Student: The target is a bacterial uroporphyrin-III methyltransferase.

Target sequence: MAEPSVHFSIKRIYEPRAPGDGTRVLIDRLWPRGMTKAEARIDQWLKAVAPSPALRKWFGHDPANWAEFVQRYRAELAANAEVVDQLRAMDGKVTLLYAAHDQQHNHALVLLDFLQSPRKA

Starting minibinder: MLTKDDLRKLLKEFLAKKEAEGVLGSMTFDELESDFQAYVVQFTEGYTDDQILDVLDDALEVLEEWAANQ

Predicted structure:
């Protein structure tokens, strides 16, 4: 049984749109500051996949909390199979868009890794 | 800092503007969210980025609260 493959990448929403982005999915709970919908050119705003507000506030973009944030966000994703399955069911290139400034400590990295290497219990 | 009560007042103003423009009934919830966030940002001069994010989180909660009561 063959299903179309999906290929995920991540990109800051403030970087220029490129033709190779494919389906553009915003994975933040909040709309990016300073962006109109026309400028953002997203295909879908998938708020439900973002970290919970409590987790985001606790993390506070503090790199010292990164290891625990990764563990807690992965737990949230594992508990949210419905939205994760929506992403995995997409076709072709899918670019996951995020607003965070820190490109080394953000939820998009965690989600990307989660999608590319599904957990086996 | 803008409190949730401040944000409820801003939401009433925002919704009144959208109603007066004749567009409120045709807006999706996503459109309400993004437009309301942009409206709230106008009142955050001098806030740090983290403060703005916290206020916008509260704004979304206030909007969801309103939507649940419709």
């Amino acid at each position: 049984m063959a299903e179309p493959s999906v290929h995920f990448s991540i990109k800051r929403i403030y970087e220029p749109r490129a033709p190779g982005d494919g389906t553009r999915v915003l994975i933040d709970r909040l709309w990016p500051r300073g962006m109109t919908k026309a400028e953002a050119r997203i295909d879908q705003w998938l708020k439900a996949v973002a970290p919970s507000p409590a987790l985001r506030k606790w993390f506070g973009h503090d790199p010292a909390n990164w290891a625990e944030f990764v563990q807690r966000y992965r737990a949230e994703l594992a508990a949210n199979a419905e939205v994760v399955d929506q992403l995995r069911a997409m076709d072709g290139k899918v670019t996951l868009l995020y607003a965070a400034h820190d490109q080394q400590h953000n939820h998009a990295l965690v989600l990307l890794d989660f999608l590319q290497s599904p957990r086996k219990a | 800092m803008l409190t949730k009560d401040d944000l409820r007042k801003l939401l009433k103003e925002f919704l009144a503007k959208k109603e007066a423009e004749g567009v409120l009934g045709s807006m999706t919830f996503d459109e309400l969210e993004s437009d309301f966030q942009a409206y709230v940002v106008q009142f955050t001069e001098g806030y740090t980025d983290d403060q703005i994010l916290d206020v916008l989180d509260d704004a979304l909660e206030v909007l969801e609260e309103w939507a649940a009561n419709q």

Tutor: Every structure and outcome here is a prediction, and none rests on a measurement.

Student: The binder's Asp57 forms salt bridges with the target's Arg29 and Arg56 and rests against Lys57. What does D57L do?

Tutor: The calculation strongly favors it, and it becomes the incumbent. Leu57 lies against the target's Leu30, Pro53, Arg56 and Lys57, while the binder's Glu33 and Glu64 take over pairing with Arg29. Binder Asp54 loses its bridge to Arg56. Despite the surrounding charges, this patch probably suits a nonpolar side chain.

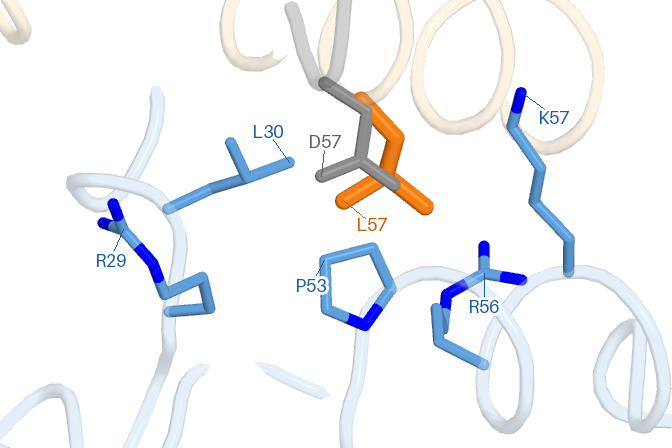
D57L, with the old side chain gray, the new one orange, and target Arg29, Leu30, Pro53, Arg56 and Lys57 blue. Only one of the repeated predictions is pictured each time, with dashes for its possible hydrogen bonds; the text counts only contacts that most of the models share.

Student: Binder Glu33, in helix 2, now pairs with target Arg29 and Lys47. What about E33P?

Tutor: It is heavily disfavored. Proline touches target Trp45 but forms no salt bridges, and the binder's Leu57 and Glu64 lose Pro53 and Arg29, respectively. Lacking a backbone NH, proline may also distort the helix.

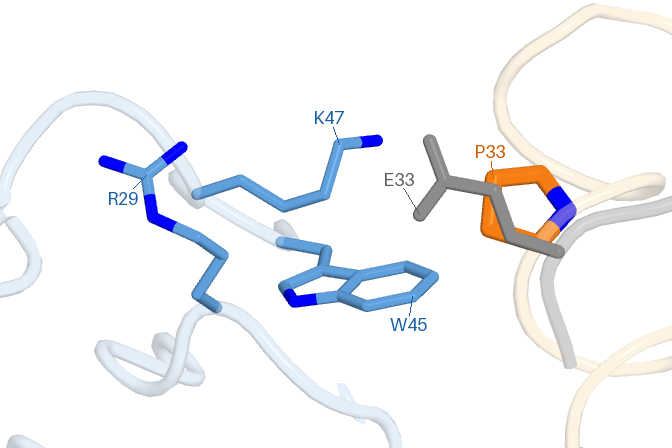
E33P beside target Arg29, Trp45 and Lys47.

Student: In helix 3, binder Leu53 leans on target Arg56. How does L53E fare?

Tutor: It ranks about level, so leucine stays. Glu53 forms a salt bridge with Arg56 and sits against target His61, hydrogen bonding to it. These gains may merely repay the cost of taking a carboxylate out of water.

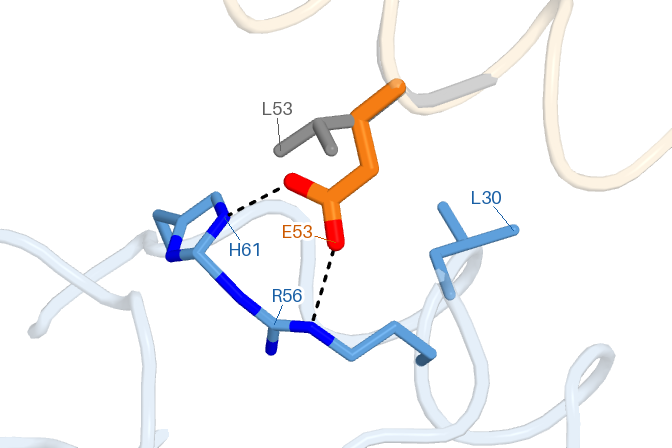
L53E with target Leu30, Arg56 and His61.

Student: Binder Asp50 only grazes target Gly60 and His61. What happens with D50Y?

Tutor: The calculation has no real preference, and Asp50 remains. The ring settles against His61, a contact perhaps too peripheral to matter.

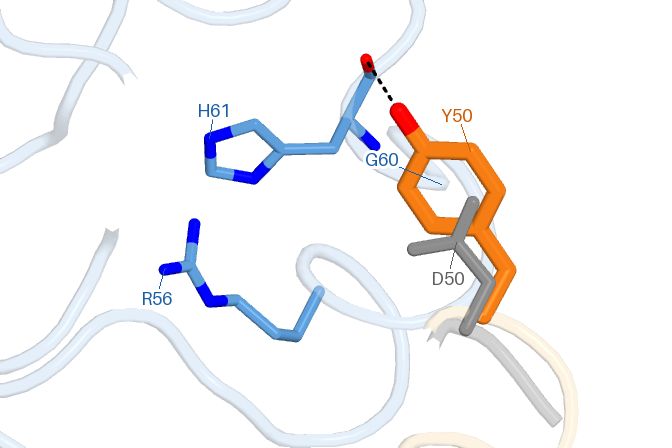
D50Y near target Arg56, Gly60 and His61.

Student: Binder Gln37 lies against target Trp31 and hydrogen bonds to its backbone, while binder Asp54 hardly reaches target Lys57. And Q37E+D54N?

Tutor: This variant is strongly disfavored. Glu37 only brushes the target's Trp31 and Arg33, and Asn54 stays marginal. The binder's Asp30, Ser34 and Leu56 lose their packing against Trp45, Trp31 and Arg33, respectively. The missing hydrogen bond may matter, but this pair alone cannot assign the blame.

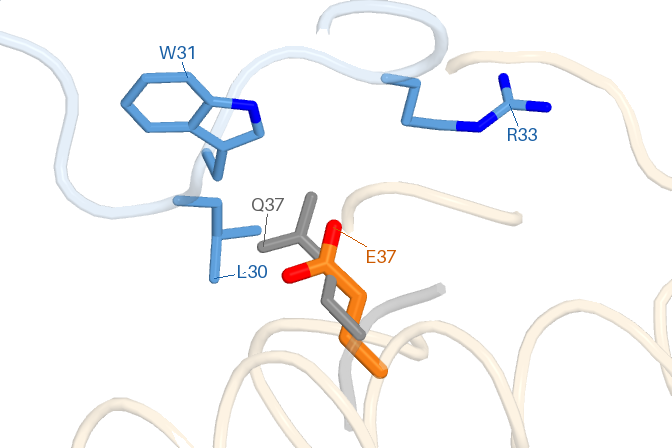
Q37E with target Leu30, Trp31 and Arg33.

Student: What about D54N alone, at that faint contact with target Lys57?

Tutor: It is neither favored nor disfavored, and is not kept. Asparagine skims Lys57 much as aspartate does. That points to Q37E as the damaging substitution in the pair.

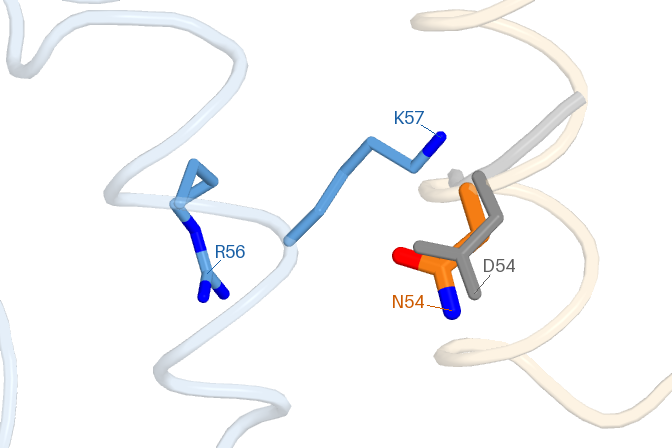
D54N near target Arg56 and Lys57.

Student: Binder Ser34 sits against target Trp31. How does S34N compare?

Tutor: The calculation disfavors it by a wide margin. Asn34 scarcely meets the target's Trp31 and Trp45, and binder Gln37 loses its packing against Trp31. A larger polar group seems to fit poorly beside these rings.

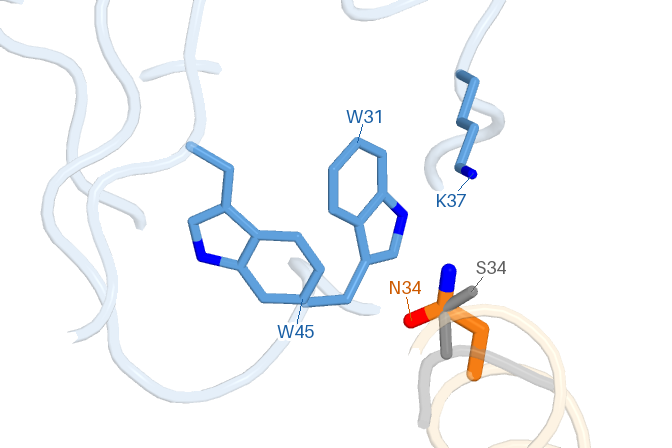
S34N with target Trp31, Lys37 and Trp45.

Student: Binder Asp30 touches target Trp45 and pairs with Lys47, and binder Asp58 pairs with target Lys57. What comes of D30E+D58E?

Tutor: It is sharply disfavored. The binder cannot be placed reliably, so there are no contacts to explain the result. Both charges are preserved, which suggests that length matters at one or both positions.

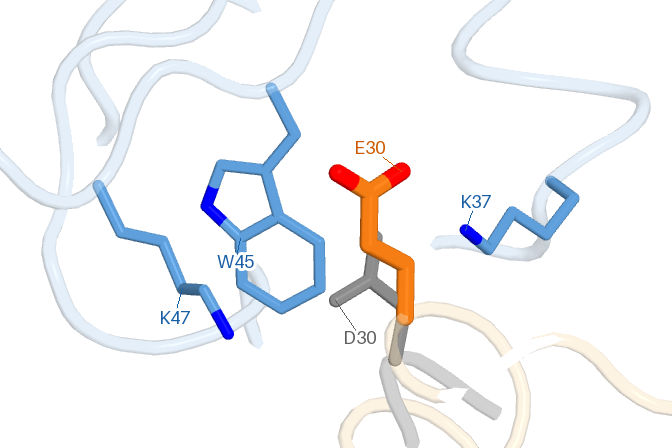
D30E near target Lys37, Trp45 and Lys47.

Student: And E33Y, replacing the binder glutamate that bridges to target Arg29 and Lys47?

Tutor: That is strongly disfavored too, again with no trustworthy model of the complex. The ring may be too bulky here, though that is conjecture.

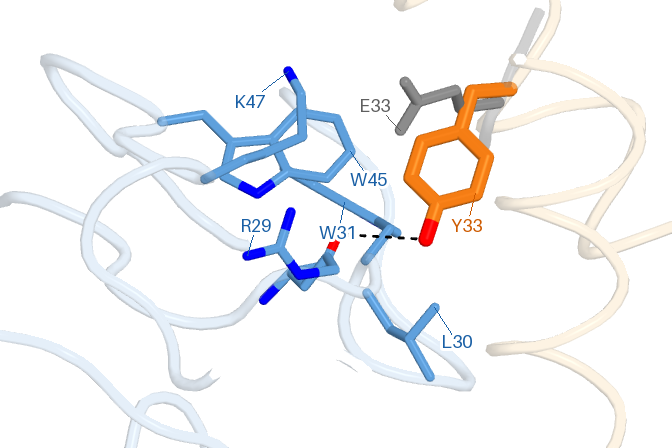
E33Y with target Arg29, Trp31, Trp45 and Lys47.

Student: What does E33Q do in place of those same salt bridges?

Tutor: It is strongly favored by the calculation and joins D57L in the incumbent. Gln33 hydrogen bonds to the target's Arg29 backbone and to Lys47, and rests on Trp45, although binder Leu57 loses Pro53 and binder Glu64 loses Arg29. Unlike a carboxylate, an amide both donates and accepts hydrogen bonds, and it is probably easier to bury beside a tryptophan.

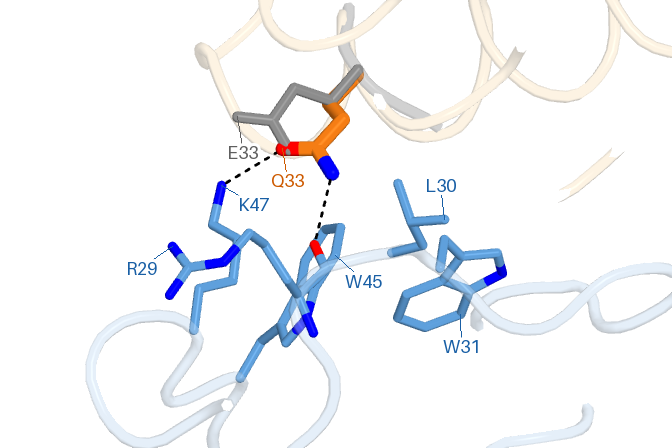
E33Q among target Arg29, Trp31, Trp45 and Lys47.

Student: Binder Asp50 still just skirts target Gly60 and His61. How does D50Y fare on this incumbent?

Tutor: The result is essentially a tie, so it is left out. Tyrosine now lies on Gly60, while binder Leu56 loses target Arg33, apparently with little net effect.

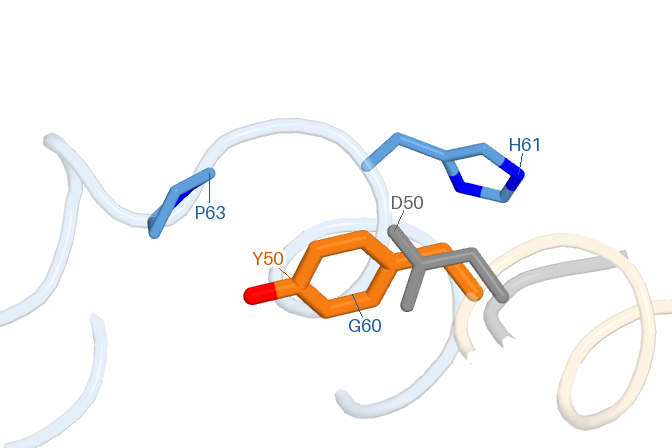
D50Y near target Gly60, His61 and Pro63.

Student: And D50A, trimming that lightly engaged side chain?

Tutor: Again the calculation is indifferent, and Asp50 stays. Alanine has no lasting contact with the target, so this position seems to contribute little.

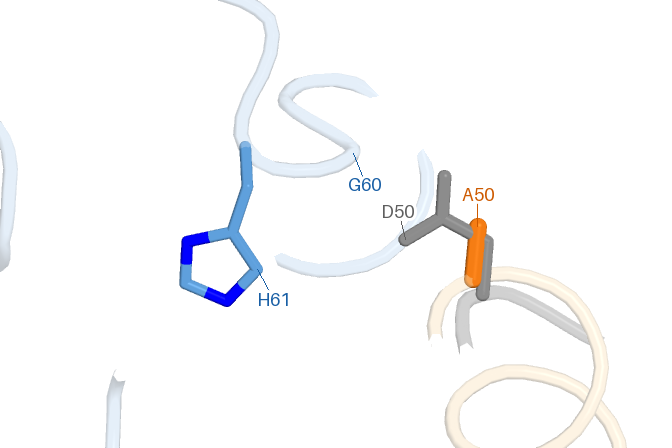
D50A beside target Gly60 and His61.

Student: Binder Gln37 now touches target Leu30 as well as Trp31, keeping its backbone hydrogen bond, and binder Leu53 meets target Arg56. What about Q37I+L53Y?

Tutor: The pair is heavily disfavored. Ile37 keeps only Leu30, while Tyr53 lies against Leu30 and Arg56. Binder Gln33 gains a hydrogen bond to the Trp31 backbone but loses the one to target Lys47. Removing the Gln37 amide is a plausible cause, though neither substitution is isolated.

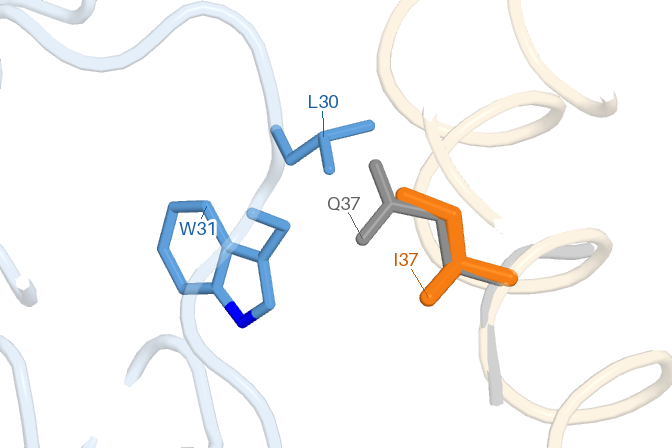
Q37I with target Leu30 and Trp31.

Student: Binder Gln33 hydrogen bonds to target Arg29 and Lys47 and touches Trp45. Where does Q33V rank?

Tutor: Far below the incumbent: the calculation disfavors it. Valine keeps the Trp45 contact but its side chain cannot hydrogen bond, and binder Leu56 loses target Arg33. Packing alone appears insufficient here.

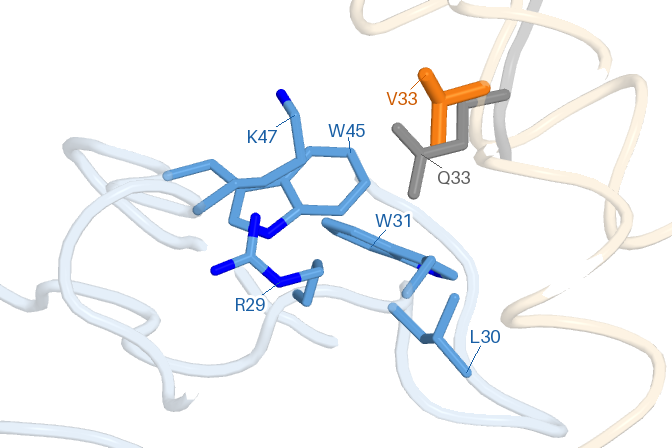
Q33V near target Arg29, Trp45 and Lys47.

Student: What if L53K replaces the binder leucine resting on target Arg56?

Tutor: It comes out about even and is not adopted. Lys53 barely reaches target Leu30 and His61. The binder's Asp54 and Leu57 gain packing against the target's Lys57 and Pro53, while its Leu56 and Leu60 lose Arg33 and Leu30, respectively. These shifts may cancel.

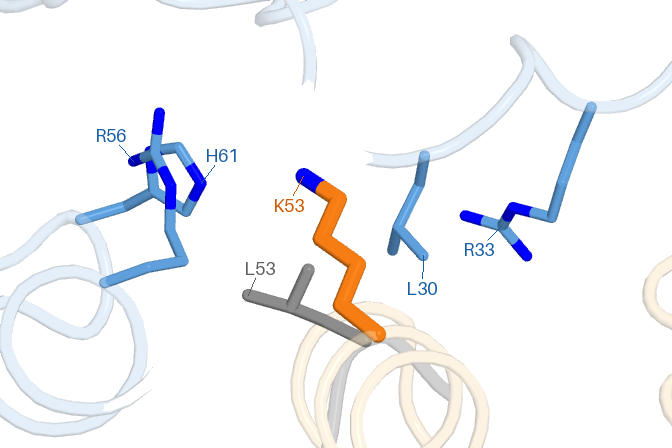
L53K with target Leu30, Arg33, Arg56 and His61.

Student: Binder Ser34 contacts target Trp31, and binder Asp54 grazes target Lys57. How does S34I+D54N do?

Tutor: It is favored by the calculation, and both substitutions enter the incumbent. Ile34 nestles against the target's Trp31, Lys37 and Trp45, and binder Leu57 regains Pro53. Asn54 remains marginal. Since D54N alone is neutral on an earlier incumbent, the gain probably comes from isoleucine covering the tryptophans.

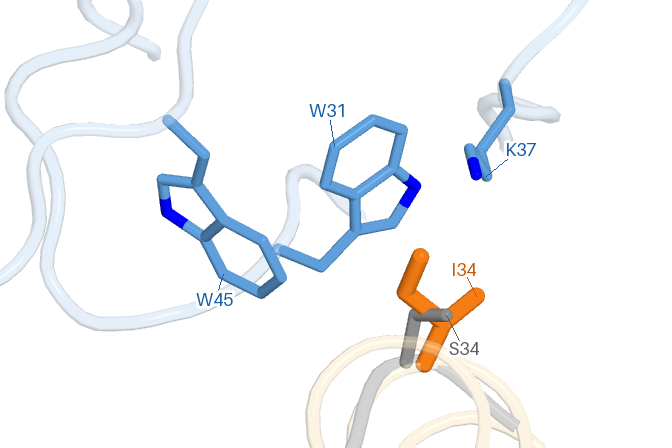
S34I among target Trp31, Lys37 and Trp45.

Student: Binder Asn54 brushes target Lys57, and binder Leu57 lies against target Leu30, Pro53, Arg56 and Lys57. What about N54R+L57F?

Tutor: The calculation strongly disfavors it. Arg54 hardly touches Lys57, and Phe57 loses Arg56 while keeping the other contacts. The ring may fit badly, or arginine may be repelled by this basic patch; the variant cannot separate the two.

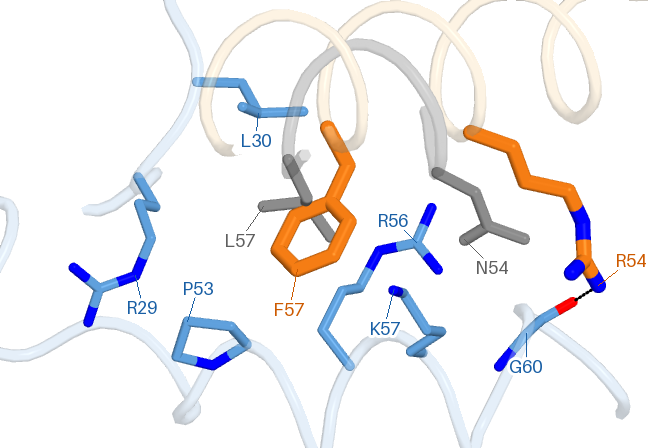
N54R+L57F with target Leu30, Pro53, Arg56 and Lys57.

Student: And Q37Y, at the binder glutamine that touches target Leu30 and Trp31 and bonds to the Trp31 backbone?

Tutor: It is disfavored by a large margin. Tyr37 retains only Leu30. Every variant replacing Gln37 loses that residue's hydrogen bond and close contact with Trp31, which likely explains their shared decline.

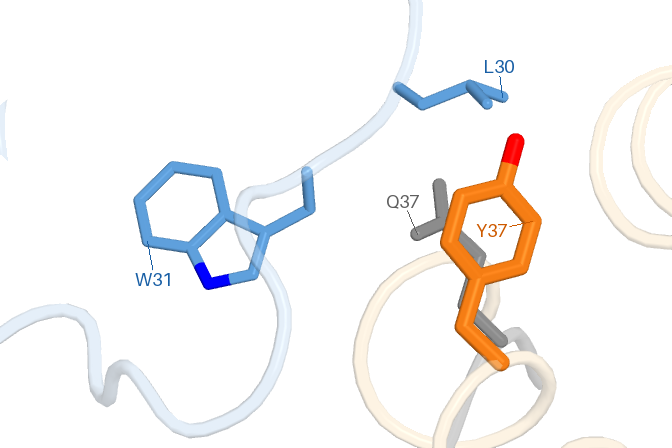
Q37Y beside target Leu30 and Trp31.

Student: Which design ranks best overall?

Tutor: The one carrying E33Q+S34I+D54N+D57L. It is strongly favored over the start, and its interface is predicted with confidence.

Final sequence: MLTKDDLRKLLKEFLAKKEAEGVLGSMTFDELQIDFQAYVVQFTEGYTDDQILNVLLDALEVLEEWAANQ

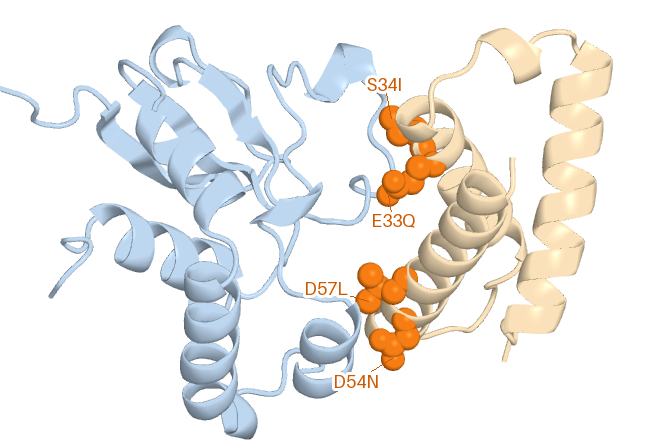
The final complex, with the target pale blue, the binder pale orange, and side chains that differ from the start as orange spheres.

Student: So what does this target want from a binder?

Tutor: The predictions favor aliphatic packing combined with hydrogen bonds to the target's loop backbone. On binder helix 2, that means glutamines at 33 and 37, reaching the backbone of target Arg29 and Trp31, and isoleucine at 34 against Trp31 and Trp45. On helix 3, it means leucine at 57, against target Leu30, Pro53, Arg56 and Lys57. The binder's Leu56 and Leu60 also cover Leu30, and its Ile52 meets Arg33, though no variant probes them.

Around this core, the binder's Asp30, Asp49 and Asp58 pair with the target's Lys47, Arg33 and Lys57, respectively. Binder positions 50 and 53 tolerate the single substitutions tried, and 54 accepts aspartate or asparagine.

The predictions argue against replacing Gln37, against proline, tyrosine or valine at 33, and against asparagine at 34. They also disfavor the pairs D30E+D58E and N54R+L57F. Matching this basic surface with negative charge seems insufficient: side-chain shape and the placement of hydrogen bonds appear to count at least as much.